# Side-chain variants of a minibinder against very-short-patch-repair endonuclease

The starting design was a 66-residue minibinder whose three helices all lay against a bacterial very-short-patch-repair endonuclease. Every structure and every effect on binding described here came from computation, and none from experiment.

Target sequence: MPEYKELLSRARKLRHDMTKEERHLWYDFLRGYSPRFSRQKLVAPYILDFYCCAAGLAVELDGGQHYEDAGKAYDERRTAYLQQQGIQVLRFSNLDIIRNFDGVCRQLDIEVKKRLAEKSRQP

Starting design: SSSEERVKESALILYRLIKNEPTIDGLYILKDILAAIMKNDPEMEELAQALYLYAKRRIKEKQAAQ

Predicted complex (target, then binder):
Amino acid sequence: MPEYKELLSRARKLRHDMTKEERHLWYDFLRGYSPRFSRQKLVAPYILDFYCCAAGLAVELDGGQHYEDAGKAYDERRTAYLQQQGIQVLRFSNLDIIRNFDGVCRQLDIEVKKRLAEKSRQP
Amino acid sequence: SSSEERVKESALILYRLIKNEPTIDGLYILKDILAAIMKNDPEMEELAQALYLYAKRRIKEKQAAQ
């Protein structure tokens, strides 16, 4: 089946595929950050853009603030589920990356440090 | 086997739905379906993960075009 072969080829590419803004955040900040972030982390049934296990922090990039009803409901369920798993979700828009990259990096660092402090006080 | 054929057929149906979905809301609905498949169908799990990533990428592309 030619179409199934196309599907399999796309699946192989998507495991490492990132948007331009995701590549900017990864290669210019998160890749060298400590504690370590992972890309495309599976926390079933969700796949997270970036995830720091030590901090219990997911970082997500999206294209904007205009959500349809299905997207908003999906994000609410996903956030609630992740919070139950001890994972906080921090979201930035693609415009945040483009227009205020230094601010994004500063906010990320603040949130990681806050989460590490919170987790060290909880035995 | 017939189980293997069913997995391929299901994956192709979902692939076509994702590929041809014109709206962001429709893609989020497909992500919900794929999440349910990942939870409930171990034979589909790896393909459903790949399809989930495809739908996620299409959402991000459509959001960027707004």

Helix 1 of the binder rested on the target's N-terminal helix, around E3, Y4, E6 and L7. Helix 2 covered target A70, G71 and Y74 and reached P45 in a loop. Helix 3 ran between the target helix carrying A11 and L14 and the strand carrying Y46 and I47, with its basic side chains meeting target D17, E22 and D49.

Each round made one or two swaps in the working design, meaning the best variant up to that point, and was judged against it.

## Round 1: R16->A and A35->W

The swaps R16->A in helix 1 and A35->W in helix 2 were together predicted to be harmful. Binder R16 had formed a salt bridge with target E3, and A35 had rested on target P45. The variant could not be placed reliably, so its contacts were unknown. A lost charge pair, an oversized indole ring or both may have been responsible. The starting design was retained.

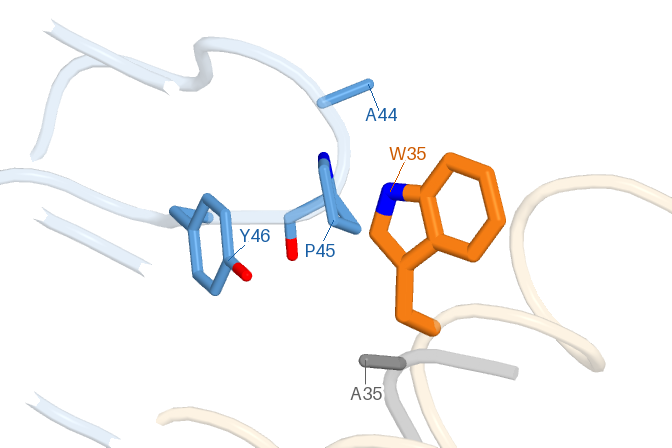
A35->W beside target A44, P45 and Y46, with the old side chain in gray, the new one in orange and target residues in blue. Only one of the repeated predictions is pictured each time, with dashes for its possible hydrogen bonds; the text goes by what most predictions agree on, which may be fewer bonds.

## Round 2: M38->I

With M38->I in helix 2, the design was more likely to bind, by the model. Methionine had only grazed target P45, whereas isoleucine packed against it. Binder Q49 also gained contact with target I47, and binder L53 with target Q40. A branched, less flexible hydrophobic side chain probably suited the proline ring better. This variant became the working design.

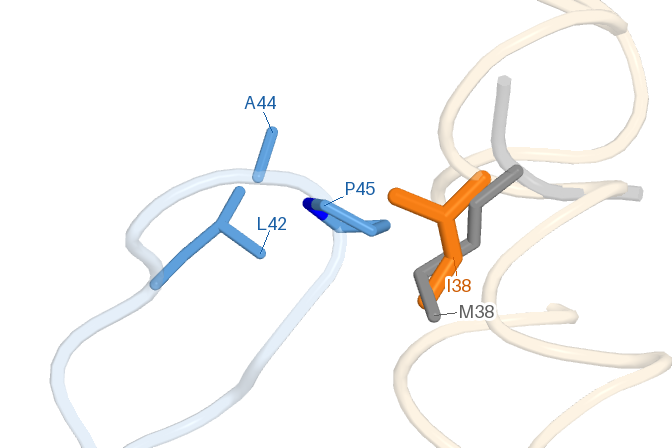
M38->I with target L42, A44 and P45.

## Round 3: K8->V and Y54->W

Combining K8->V in helix 1 with Y54->W in helix 3 was predicted to be harmless, though without benefit. Valine still touched target Y4, and tryptophan lay against target R10 and L14 as tyrosine had. Elsewhere, binder K19 lost its salt bridge to target E6, and binder R57 its packing against target L14. Both positions appeared tolerant, although opposing effects could have cancelled. Neither swap was kept.

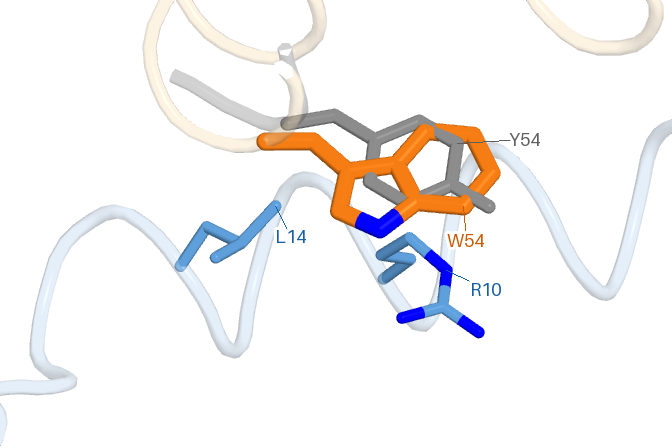
Y54->W next to target R10 and L14.

## Round 4: A50->E

A50->E in helix 3 made the design far less likely to bind, by the model. The alanine had sat against target A11, and no dependable pose was found with glutamate in its place. Facing alanines let helices approach closely, so a longer, charged side chain probably lacked both room and access to water. Alanine stayed.

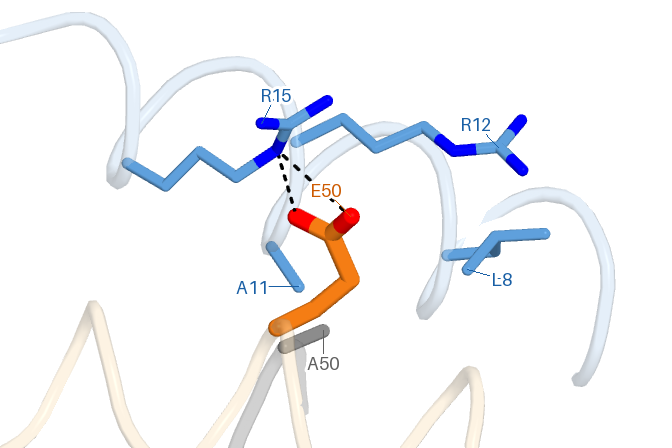
A50->E among target L8, A11, R12 and R15.

## Round 5: D32->L

The helix 2 swap D32->L was predicted to be neutral. Aspartate had touched target Y74 and formed a salt bridge with target R77, while leucine packed against both. Binder L53 lost contact with target Q40, and binder K56 no longer lay near the like charge of target R78. Nonpolar packing seemed roughly to replace the charge pair, and the working design kept D32.

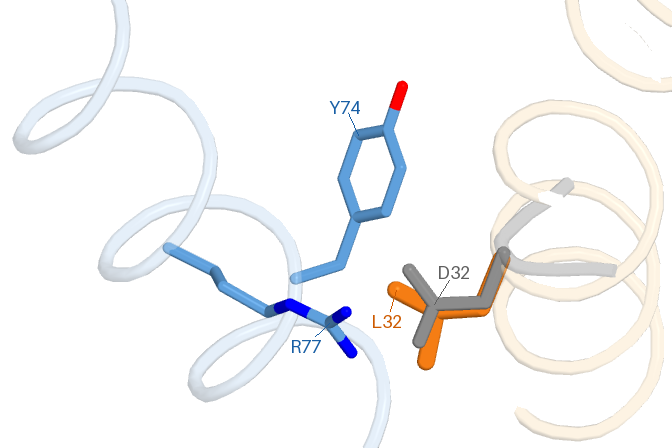
D32->L alongside target Y74 and R77.

## Round 6: I38->M and Q66->S

I38->M in helix 2, paired with Q66->S at the C-terminus, was predicted to be harmful. Isoleucine's packing on target P45 gave way to glancing contact with target L42 and P45. Binder Q66 had hydrogen-bonded to target Y67, but the shorter serine found no lasting partner. Round 2 suggested that methionine explained at least part of the decline; the share due to serine was not isolated. Both swaps were dropped.

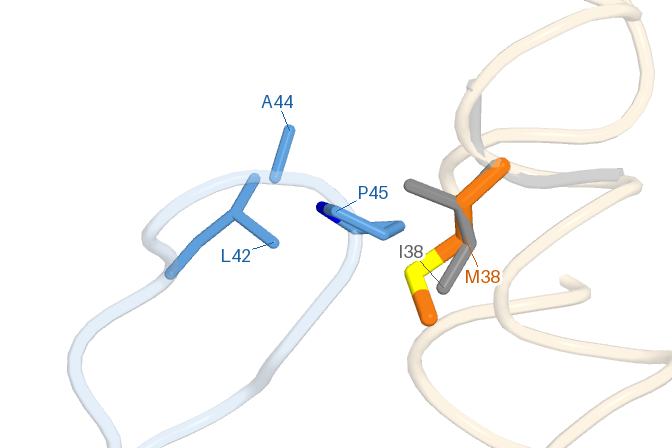
I38->M near target L42, A44 and P45.

## Round 7: E9->H and E45->F

E9->H in helix 1 and E45->F in helix 3 were jointly predicted to be helpful. Position 9 had no persistent contact with the target before or after. At position 45, glutamate had scarcely reached target L42, while phenylalanine packed against it. Binder L53 lost its contact with target Q40. Covering a leucine with an aromatic ring was the more plausible source of the gain, but this round could not separate the swaps. Both entered the working design.

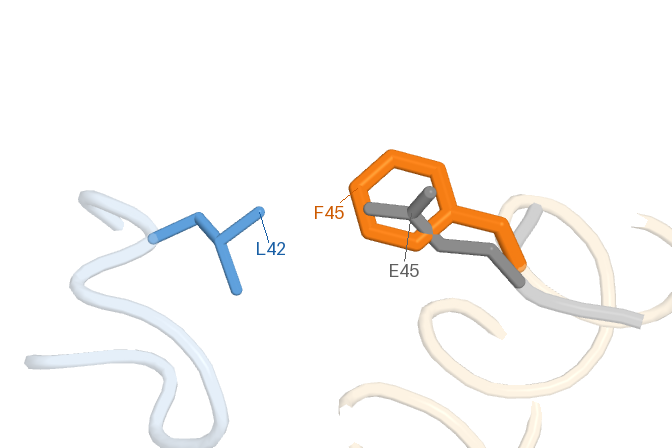
E45->F and target L42.

## Round 8: Y54->F

After Y54->F in helix 3, the design was about as likely to bind as before, by the model. Phenylalanine preserved the packing against target R10 and L14. Taken with the tryptophan of round 3, this suggested that an aromatic ring sufficed and the hydroxyl added little. Tyrosine remained in place.

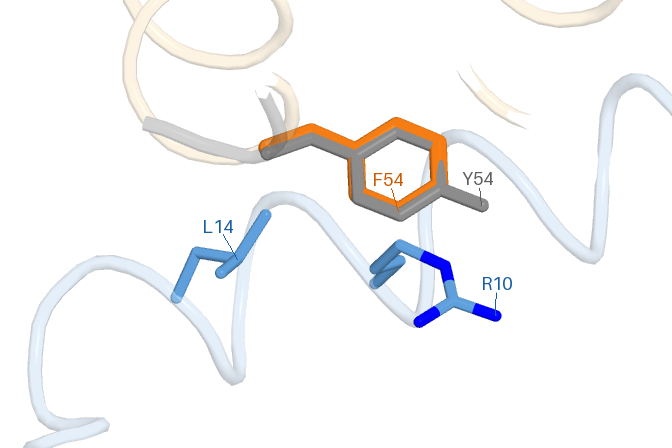
Y54->F with target R10 and L14.

## Round 9: Q49->V and R57->Y

Two helix 3 swaps, Q49->V and R57->Y, were predicted to be very harmful in combination. Glutamine had lain against target I47, and arginine had paired with target D17 while touching T19. The model gave no trustworthy placement for the variant. Tyrosine could not supply the salt bridge, and valine is shorter and less suited to a helix than glutamine, so either swap could have contributed. The pair was discarded.

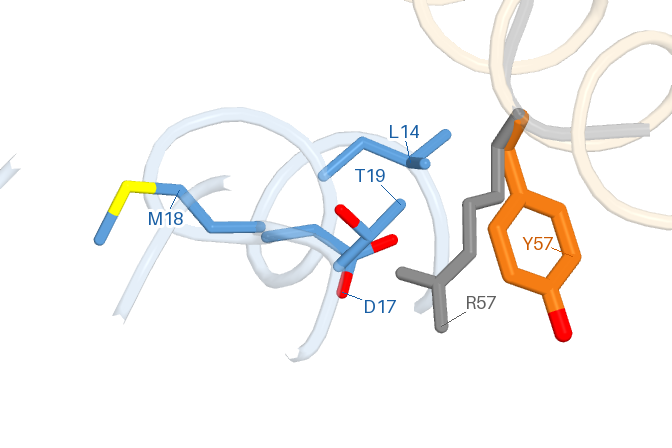
R57->Y, with the variant laid onto the earlier design's pose, near target L14, D17, M18 and T19.

## Round 10: A35->E

By the model, A35->E in helix 2 left the design less likely to bind. Alanine had touched only target P45; glutamate also reached target Y46 and Y74, hydrogen-bonding to the latter. Binder K39, E46 and K56 gained contacts with target P45, R15 and E60, respectively. However, binder D25 lost a hydrogen bond to the backbone of target G71, and binder I29 left target A70.

The contacts alone did not explain the decline. Partly burying a carboxylate among proline and tyrosine rings may have cost more than the new interactions returned. A35 was retained.

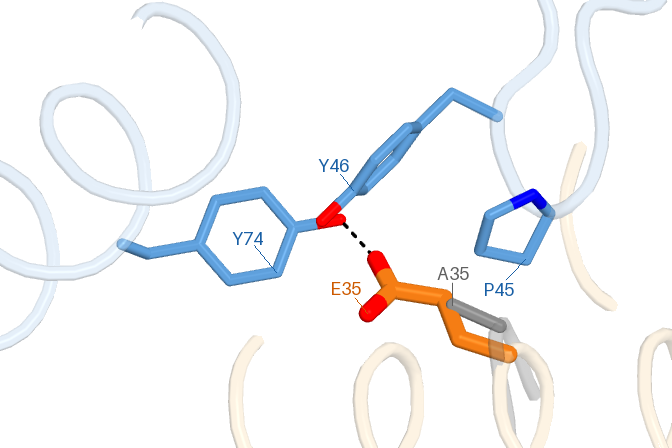
A35->E beside target P45, Y46 and Y74.

## Round 11: K39->L

The swap K39->L in helix 2 was predicted to be helpful. Lysine had merely brushed target P45, whereas leucine settled against both A44 and P45. As at neighbouring binder position 38, a branched hydrocarbon side chain appeared to suit this nonpolar loop, covering it without bringing a charge along. L39 was carried forward in the working design.

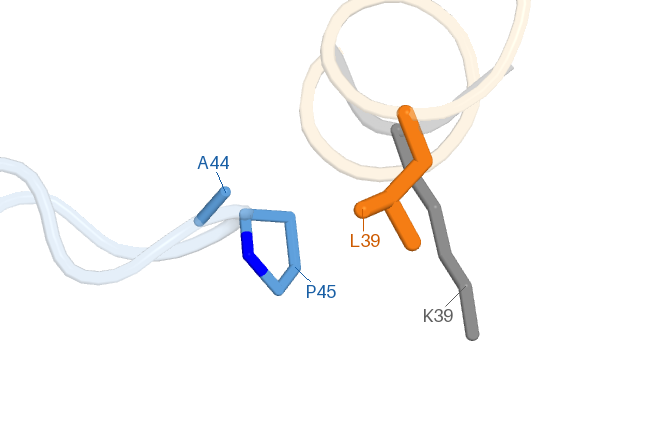
K39->L next to target A44 and P45.

## Round 12: Y15->R

With Y15->R in helix 1, the design became much less likely to bind, by the model. Tyrosine had lain across target E3, E6 and L7 and hydrogen-bonded to E6. In the variant the binder shifted, and arginine instead contacted target I47 and its backbone, forming a salt bridge with D49 close to the like charge of R78. Binder L12 lost target Y4, and binder R16 lost target E3. The ring had probably helped seat helix 1 on the target's N-terminal helix. The swap was not adopted.

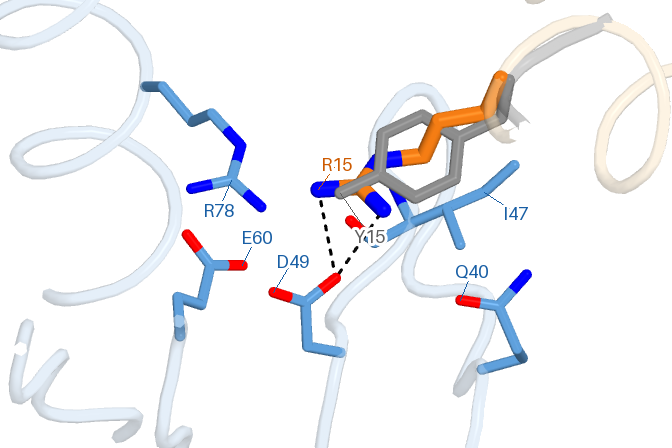
Y15->R, with the old binder laid onto the variant's pose, among target Q40, I47, D49, E60 and R78.

## Round 13: R16->K

R16->K in helix 1 was predicted to be harmless, with no clear change either way. Lysine kept the salt bridge to target E3, though not arginine's packing against it. Binder Y15 exchanged contact with target E3 for R10, and binder L53 lost target L14. Either positive side chain seemed adequate here, and the working design continued with arginine.

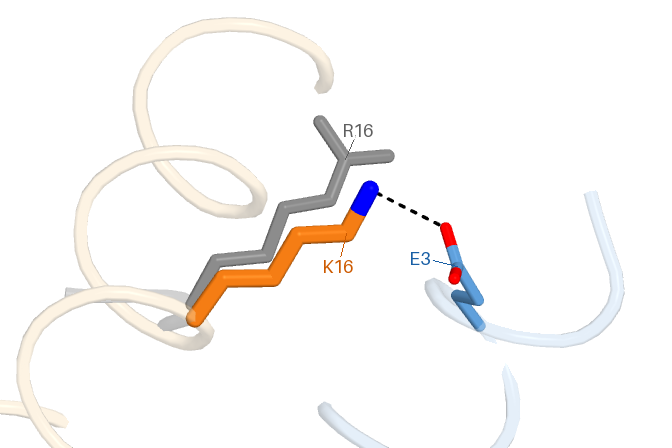
R16->K and target E3.

## Round 14: Y28->M

In helix 2, Y28->M was predicted to be harmful. Tyrosine had spanned target A70, G71 and Y74, while methionine reached only G71 and Y74. Alanine and glycine leave a shallow surface on a helix, which a broad, rigid ring probably covered better than a flexible chain. Y28 stayed.

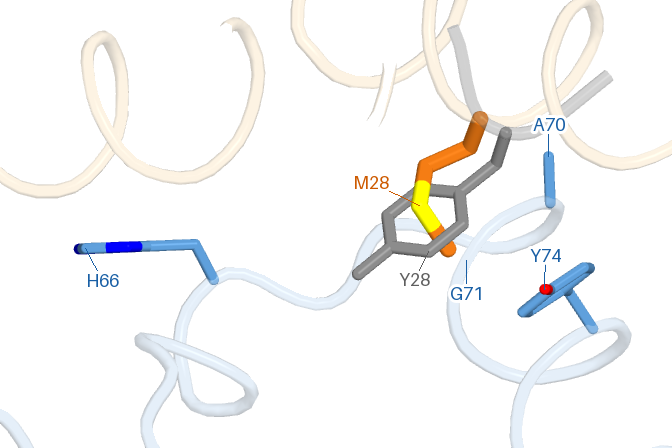
Y28->M with target H66, A70, G71 and Y74.

## Round 15: F45->Q

The design carrying F45->Q in helix 3 was less likely to bind, by the model. Phenylalanine had packed against target L42, and glutamine made no stable contact with the target. Because binder H9 was unchanged, this round isolated position 45 and supported the inference that the ring had contributed in round 7. Phenylalanine was kept.

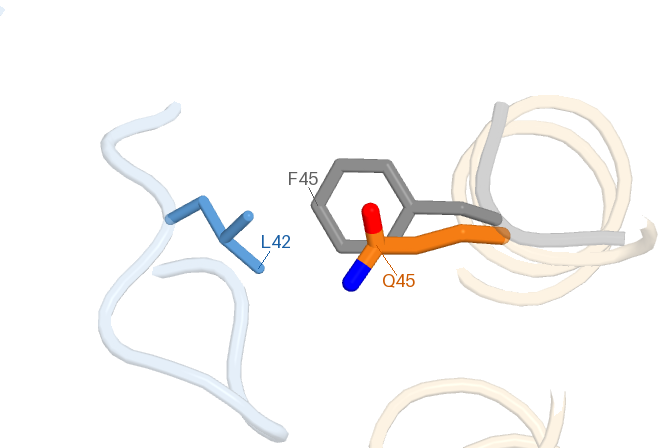
F45->Q beside target L42.

## Round 16: K60->H

K60->H, late in helix 3, was predicted to be harmful. Lysine had formed salt bridges with target E22 and D49, hydrogen-bonded to the backbone of L61 and touched T19. Histidine kept only T19 and added a hydrogen bond to target E21. Binder K56 picked up target E22 but lost its bond to the backbone of target I47. A short, mostly uncharged ring apparently could not replace lysine in this acidic site, and the working design was unchanged.

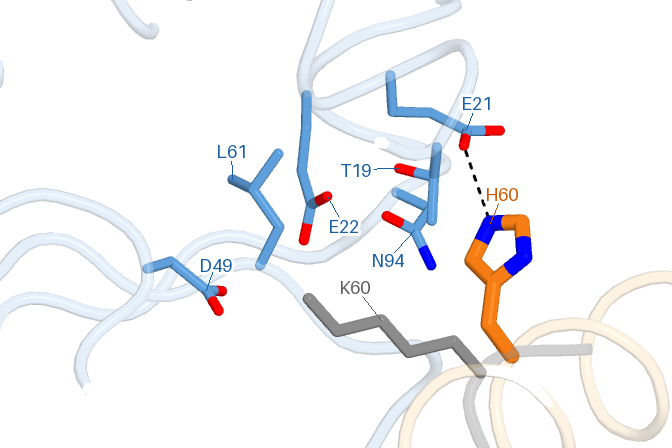
K60->H among target T19, E21, E22, D49, L61 and N94.

## Round 17: Y28->H

By the model, the helix 2 swap Y28->H made binding less likely. Like methionine, histidine retained target G71 and Y74 but lost the contact that tyrosine had made with A70. Aromatic character alone therefore seemed insufficient, and tyrosine's size and reach probably mattered. The swap was set aside.

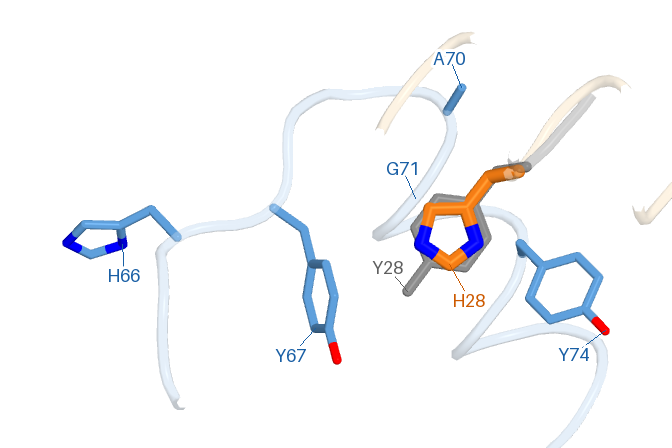
Y28->H near target H66, Y67, A70, G71 and Y74.

## Round 18: R57->H

The swap R57->H in helix 3 was predicted to be harmful. Arginine's salt bridge with target D17 became a hydrogen bond, and its packing against target T19 was replaced by contact with L14. This pointed to a preference for a long, positive side chain, consistent with round 9, although tyrosine had not been tested alone there. Arginine was retained.

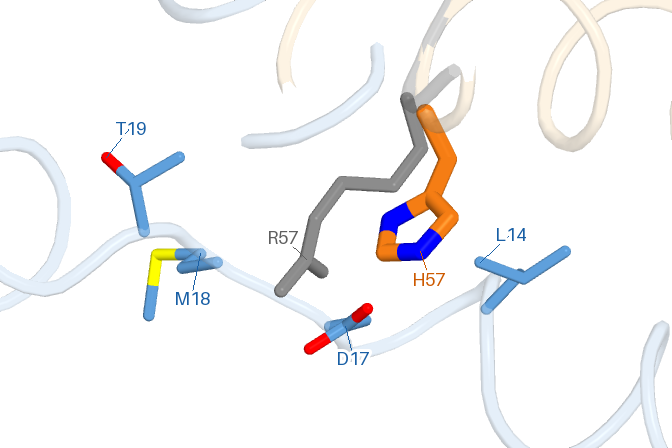
R57->H alongside target L14, D17, M18 and T19.

## The final design and what the target favors

The best design overall was the working design from round 11, which carried E9->H, M38->I, K39->L and E45->F. By the model, it was far more likely to bind than the starting design, and its interface was predicted with confidence.

Final design: SSSEERVKHSALILYRLIKNEPTIDGLYILKDILAAIILNDPEMFELAQALYLYAKRRIKEKQAAQ

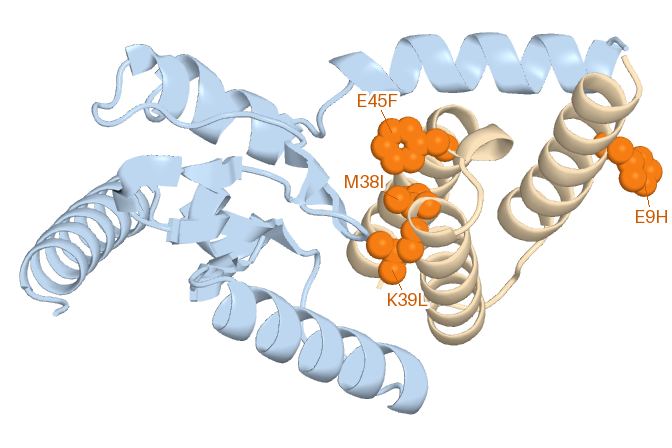
The whole final complex, with the target in pale blue, the binder in pale orange and side chains that differ from the start as orange spheres.

The predictions favored hydrophobic cover for target L42, A44 and P45: branched aliphatic side chains at binder positions 38 and 39, and phenylalanine at 45. H9 accompanied F45 and had no demonstrated role. They also favored tyrosine at binder position 15, against the target's N-terminal helix, and at 28, across target A70, G71 and Y74. Long, positive side chains suited the acidic patch, with binder R57 facing target D17 and binder K60 facing target E22 and D49. Alanine was preferred to the larger residues tried at binder positions 35 and 50.

There was more freedom at binder position 16, which accepted arginine or lysine, at 32, which accepted aspartate or leucine, and at 54, which tolerated other aromatic rings. The predictions argued against glutamate at 35 and especially 50, arginine at 15, smaller side chains at 28, glutamine at 45 and histidine at 57 or 60. Overall, they favored a binder that covered the target's nonpolar surfaces, met its acidic patch with positive charge and stayed small where the two proteins came close.